The target is a B box-type domain-containing protein from a Candidatus Verstraetearchaeota archaeon, or possibly one domain of it. Its site is a mostly helical surface toward the C-terminus, faced by a 70-residue, three-helix minibinder.

Target sequence: MSKIIIQDWILGSLIEGFKESLYVKLNLRCAKVAKCEICGEKDAVRICSRCHRLICENCTDNIWHVCVDCASVKRAIQEDYLRYLERVNKLVECIEQMSRKADCFRCPLLRDTLMRCLKAVKDLETLGKTEGYEKLAAEAYAVRSKLEDVAIRYLTKLVLSLDKEARK

Starting binder: WLRRIIRRITIRTRKILKKSKKKNKKKILREIITLIRTYIIIIIIRNNRRGKYSKEFKEFLKWLRELLDW

Structure prediction before any mutation:
């Protein structure tokens, strides 16, 4: 129930943001141009899609096309996810070492950990693509590729073992 | 007939593992998982040990299906 109800102030804020965007366009057509709300020096050329401030080209990020302040927040978020990915990568290295000596068939801990890492890395890769976090997406792909190699080597050992047993 | 099936599967296994160096990793994983399922079924049938192995094999086959869906 609470998730269906949007508070009136939230809806009102969205409507005001839309009105502000329209207002900027009308002012540009009437030859009176609002100044950038970040620097105060140059003419506004767009509205930041995240904070809805009027911004000039110099205060617009090249990657996400949001204002430089919103881009700074997104950059910090990506750095936090990269730290988490580093922890996941250390688990992948542990899985690789365990997989070299493990009985492939009888180690549910190894299998469960492998699946958890695959899910985490795939989610991070998808998030990176969706949010435009290029470094996160690239590094998550590299960790996923490493984990897939570990899985292939692990399962190849199992296939060879099962083939040997089947031929007895 | 079971020995003929095993030999045919062994030959296919060698082909798939040789190709694994040059192919898409997801496709290789799918082929390896299919081979594992086939080998497990053959070993269960040959040993006639449906009850004692079934829980361990059942959980492993479930895990393989989860891995295949990635």

All structures and outcomes here are computed, and none is measured. Each mutant is compared with the template, the best design up to that point. Residues numbered up to 70 are the binder's, and those above 100 are the target's.

## Mutant 1: I28→V

I28→V is predicted to do essentially nothing to binding, and the template stays. Both side chains pack against target I152 from helix 2, so isoleucine's extra carbon appears dispensable.

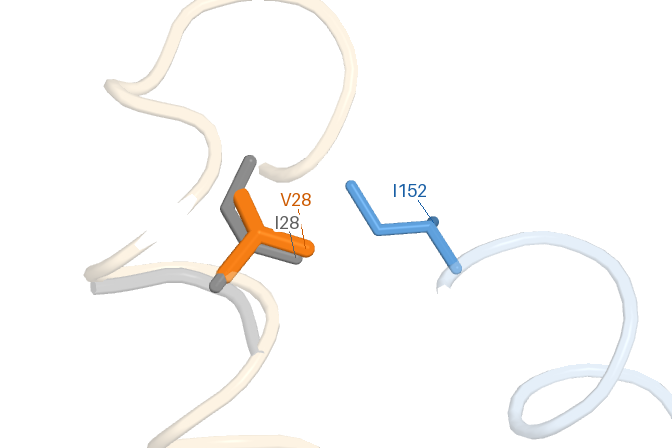
I28→V beside target I152, with the old side chain gray, the new one orange and target residues blue. These views use one predicted model apiece and draw its polar contacts as dashes; the description keeps to bonds found in a majority of the models.

## Mutant 2: Y39→A + W63→F

Y39→A + W63→F is probably a weaker binder than the template. In helix 2, Y39 packs against target L162, D163 and A166 and hydrogen-bonds to D163, whereas alanine makes no lasting contact. In helix 3, F63 gives up tryptophan's hydrogen bond to the R111 backbone but adds L114 and Y154 to its packing against R111 and M115. Neither effect is isolated.

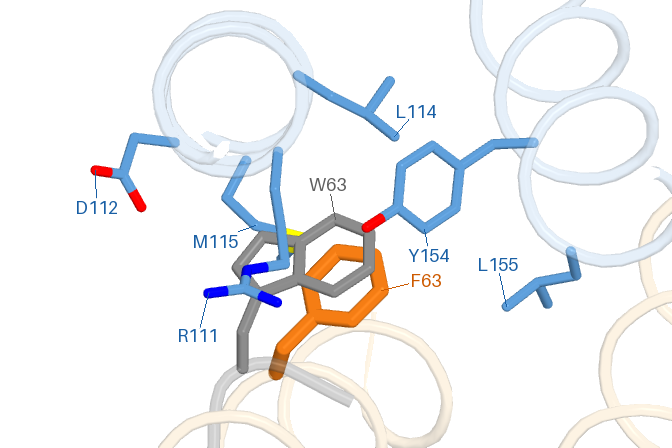
W63→F near target R111, L114, M115 and Y154.

## Mutant 3: Y39→H

Y39→H seems, in the prediction, to diminish affinity sharply. Histidine keeps none of tyrosine's contacts, and the binder shifts. A smaller, more polar ring presumably cannot both cover target L162 and reach D163.

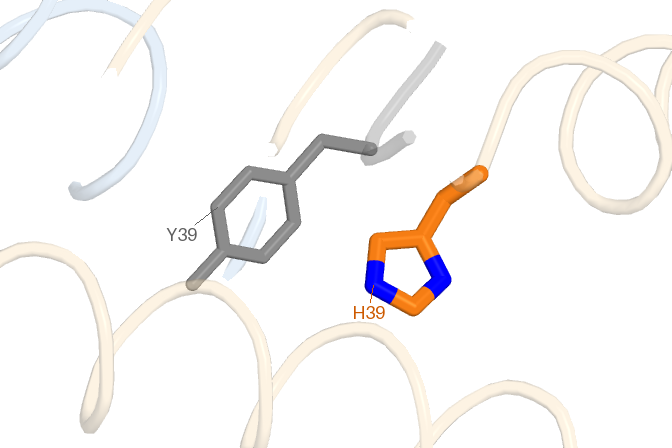
Y39→H, with the old binder laid onto the new pose and no target residue near enough to draw.

## Mutant 4: I6→A + F60→K

For I6→A + F60→K, we'd expect much weaker binding than the template's. No reliable placement emerges. In the template, I6 of helix 1 rests on target A166 and R167, and F60 of helix 3 on R111 and L158. Lost hydrophobic bulk or a positive charge beside R111 could be responsible.

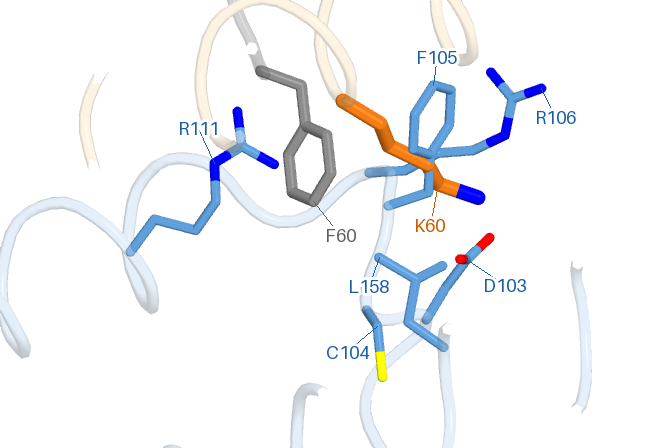
F60→K laid onto the template's pose, near target R106, R111 and L158.

## Mutant 5: Y39→N + W70→E

With Y39→N + W70→E installed, the design is predicted to be a far inferior binder. Its position on the target becomes uncertain. The ring at 39 is gone, as is the terminal tryptophan that covers target L118 and K122. Small polar or charged replacements likely cover these surfaces poorly.

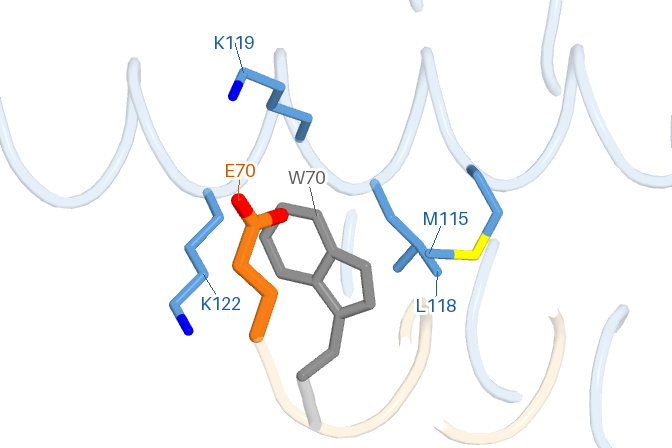
W70→E laid onto the template's pose, near target M115, L118, K119 and K122.

## Mutant 6: I43→T + F57→L

The computed effect of I43→T + F57→L is to reduce binding. I43, in helix 2, packs against target L162, E165 and A166, while the smaller, polar threonine holds no contact. Position 57, in helix 3, has no lasting target contact either way, though leucine might disturb the binder's own packing.

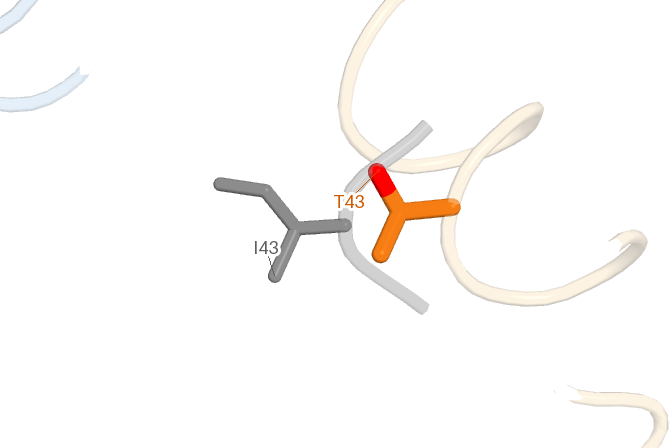
I43→T, with the old binder laid onto the new pose and no target residue within drawing range.

## Mutant 7: L17→F + Y39→K

Versus the template, L17→F + Y39→K is predicted to bind far more weakly. The complex cannot be modelled with confidence. Phenylalanine may crowd the spot where L17, in helix 1, meets target T156 and L160. Lysine could in principle pair with D163, but lacks tyrosine's flat packing surface.

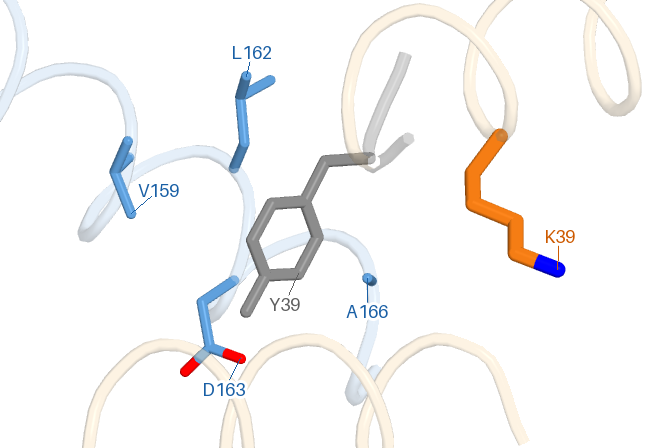
Y39→K laid onto the template's pose, near target V159, L162, D163 and A166.

## Mutant 8: I36→N + I43→T

I36→N + I43→T appears to cut predicted affinity severely. No dependable pose remains. I36, in helix 2, sits among target L155, L158, V159 and L162, where an amide would find no side-chain hydrogen-bonding partner. The loss of I43's packing may compound this.

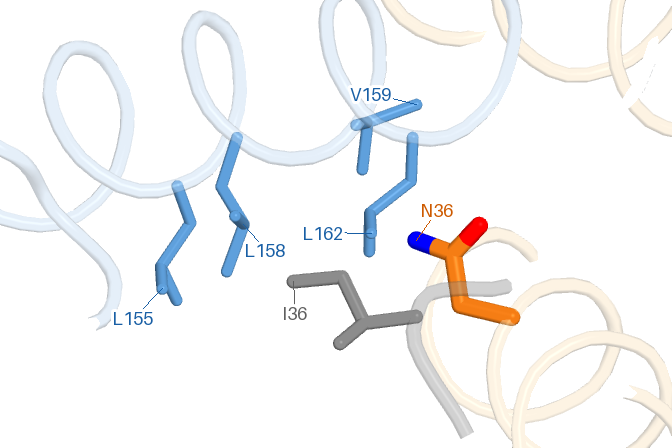
I36→N laid onto the template's pose, among target L155, L158, V159 and L162.

## Mutant 9: K25→L + I40→V

Binding by K25→L + I40→V is expected to fall well below the template's. Both sites lie in helix 2. Leucine still packs against target I152 but cannot reproduce K25's salt bridge to D149 or hydrogen bonds to S145. Valine loses only I40's glancing contact with L162, making the lysine the likelier cause.

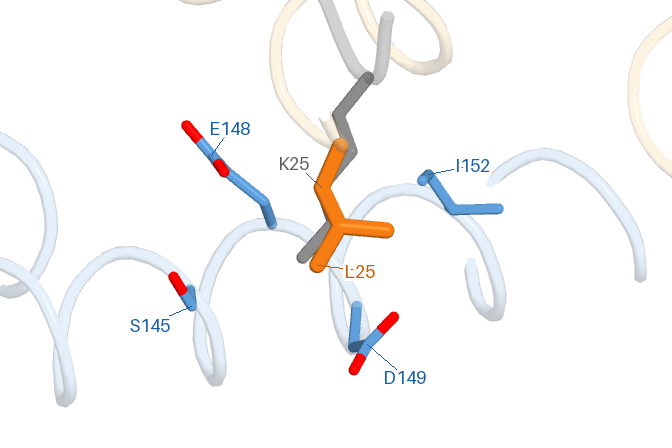
K25→L near target S145, E148, D149 and I152.

## Mutant 10: R46→E

R46→E yields a far inferior binder in the prediction. No convincing pose is found. From helix 2, R46 hydrogen-bonds to the backbone of target E165, A166 and K168. Glutamate cannot donate such bonds and is probably repelled by E165 and the chain's terminal carboxylate.

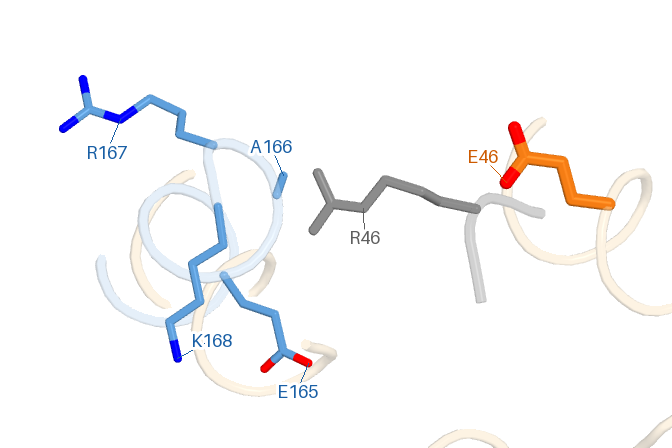
R46→E laid onto the template's pose, near target E165, A166, R167 and K168.

## Mutant 11: T10→K + E56→F

T10→K + E56→F is modelled as greatly reducing binding. In helix 1, T10's hydrogen bond to target D163 gives way to a lysine near the like-charged R167. In helix 3, E56's salt bridge to R106 becomes packing against F105 and R106. Either lost polar pairing could matter.

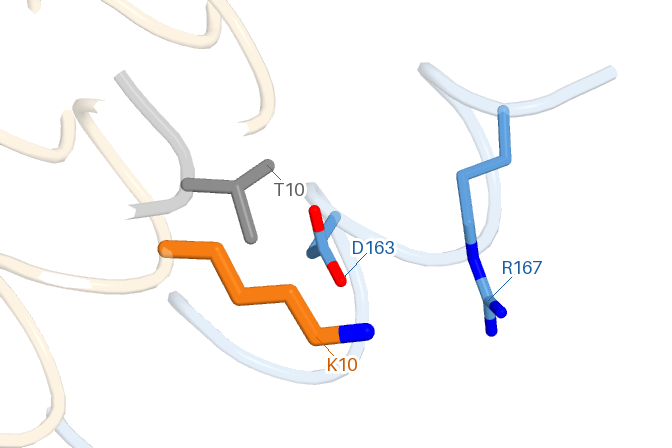
T10→K near target D163 and R167.

## Mutant 12: W63→F + W70→Y

W63→F + W70→Y is probably a stronger binder than the template, and replaces it. F63 again trades the backbone hydrogen bond for broader packing across target R111, L114, M115 and Y154. Y70 keeps L118, leaves K122 and hydrogen-bonds to E148. The credit cannot be divided, but the result suggests that Y39→A drove mutant 2's decline.

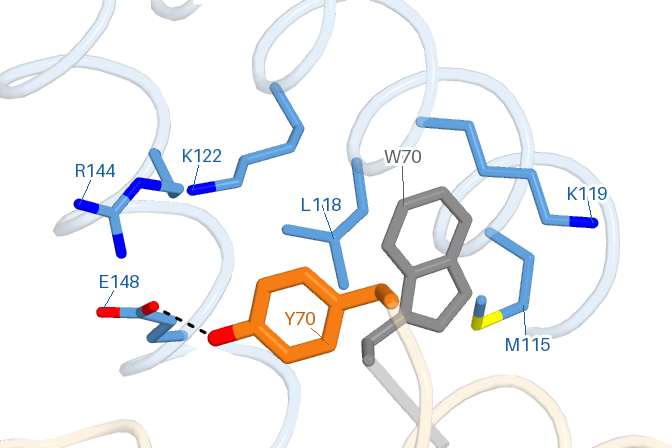
W70→Y near target L118, K122, R144 and E148.

## Mutant 13: F60→I

F60→I is predicted to enhance affinity, and joins F63 and Y70 in the template. Both side chains pack against target L158, so the local contacts do not explain the gain. Binder T13 and L17 now reach V159, hinting that the smaller hydrophobe lets the helices settle differently.

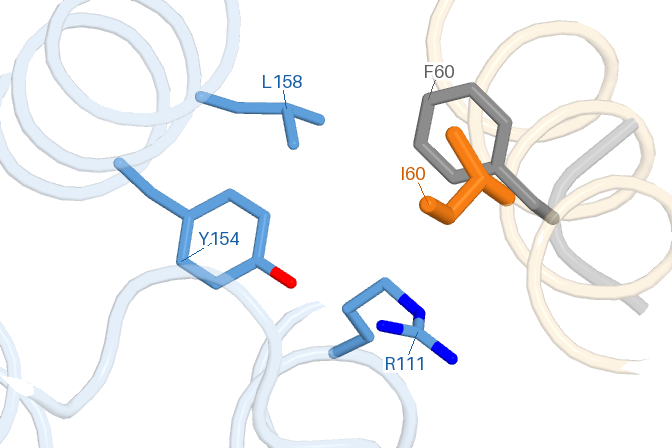
F60→I near target R111, Y154 and L158.

## Mutant 14: T10→I + K18→R

For T10→I + K18→R, we'd expect weaker binding than the template's. Isoleucine only grazes target D163, without threonine's hydrogen bond, and helix 1 loses its packing on V159. Neither residue at 18 holds a target contact, which points toward the missing hydroxyl.

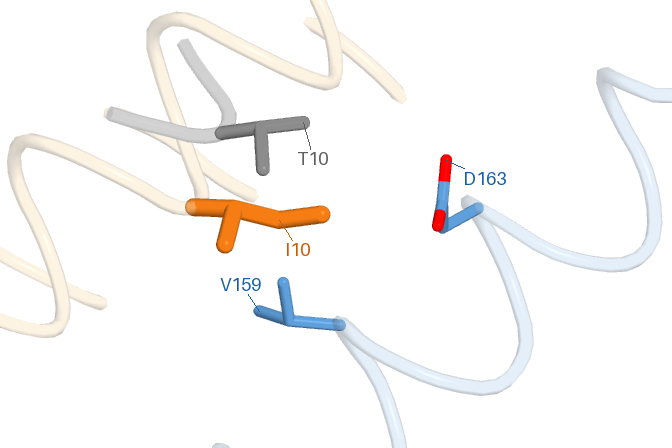
T10→I near target V159 and D163, with the old binder laid onto the new pose.

## Mutant 15: F57→K

With F57→K installed, predicted binding is far poorer. Lysine gains a salt bridge to target E165, whereas phenylalanine only brushes L162, so these contacts do not account for the loss. F57 may instead support the binder's core.

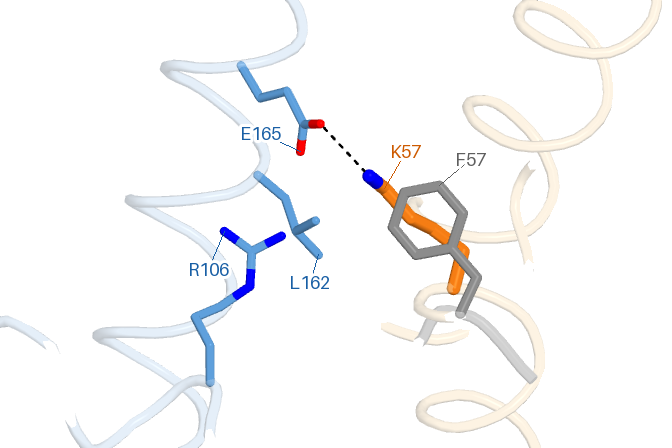
F57→K near target R106, L162 and E165.

## Mutant 16: I36→M

I36→M is computed to reduce binding. Methionine meets the same target residues, L155, L158, V159 and L162, but binder I32 loses V159 and I33 loses L155. This patch seems to prefer a compact, branched hydrophobe.

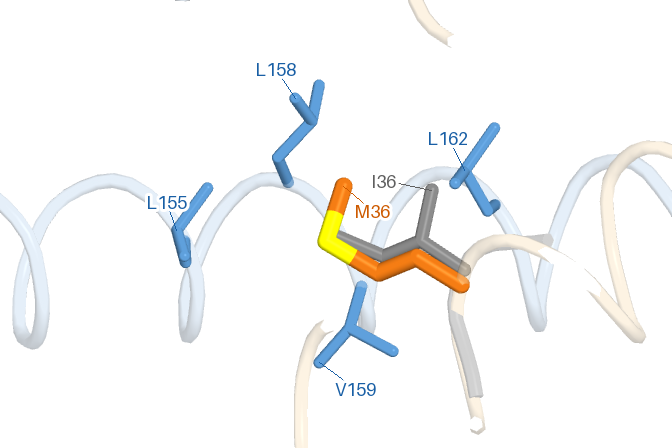
I36→M among target L155, L158, V159 and L162.

## Mutant 17: T10→I + I36→M

T10→I + I36→M is predicted to bind far more weakly than the template. I10 lacks the hydrogen bond to target D163, and M36 retains only L155 and V159. The drop exceeds that of I36→M alone, suggesting that both mutations cost something.

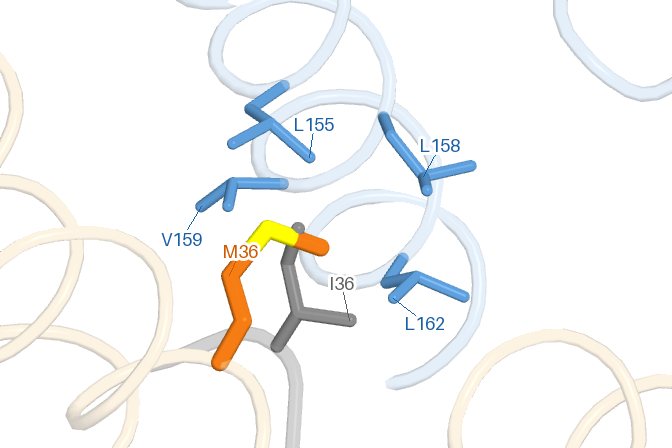
I36→M in the double mutant, near target L155, L158, V159 and L162.

## Mutant 18: R12→K

R12→K seems to leave predicted affinity intact, and the template stays. This helix 1 position keeps its charge and makes no lasting target contact with either side chain.

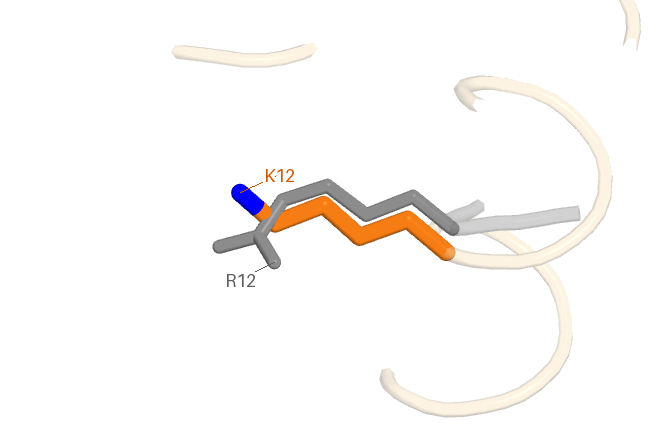
R12→K, with no target residue close enough to draw.

## What the target wants

The best design is mutant 13, carrying F60→I + W63→F + W70→Y, and is predicted to bind far better than the start.

Final binder: WLRRIIRRITIRTRKILKKSKKKNKKKILREIITLIRTYIIIIIIRNNRRGKYSKEFKEILKFLRELLDY

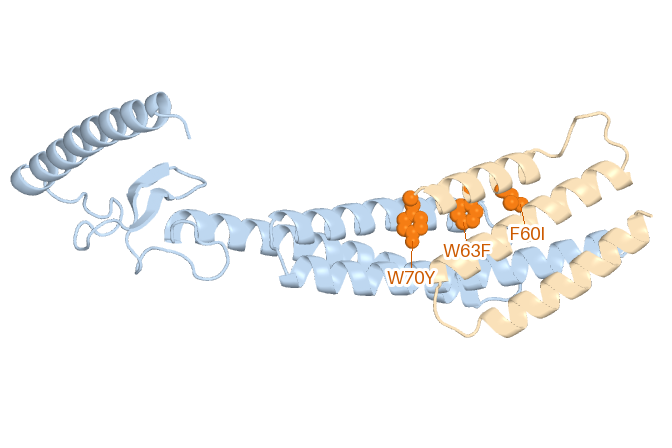
The final complex, with the target pale blue, the binder pale orange and side chains changed from the start as orange spheres.

The predictions favor branched hydrophobes against the target's L155, L158, V159 and L162, notably binder I36 and I60, with I43 alongside. Y39 supplies both a ring and a hydrogen bond to D163. F63 against M115 and Y154 is favored together with Y70 bonding to E148.

Around this core, they favor R46 donating hydrogen bonds to the target's C-terminal backbone. Evidence from paired mutations also supports T10 at D163, K25 at S145 and D149, and, less clearly, E56 at R106. Conservative swaps at 12 and 28 are tolerated.

The predictions argue against replacing Y39, reversing the charge at 46, putting methionine at 36, or making hydrophobic positions polar, even at F57, where lysine gains a salt bridge.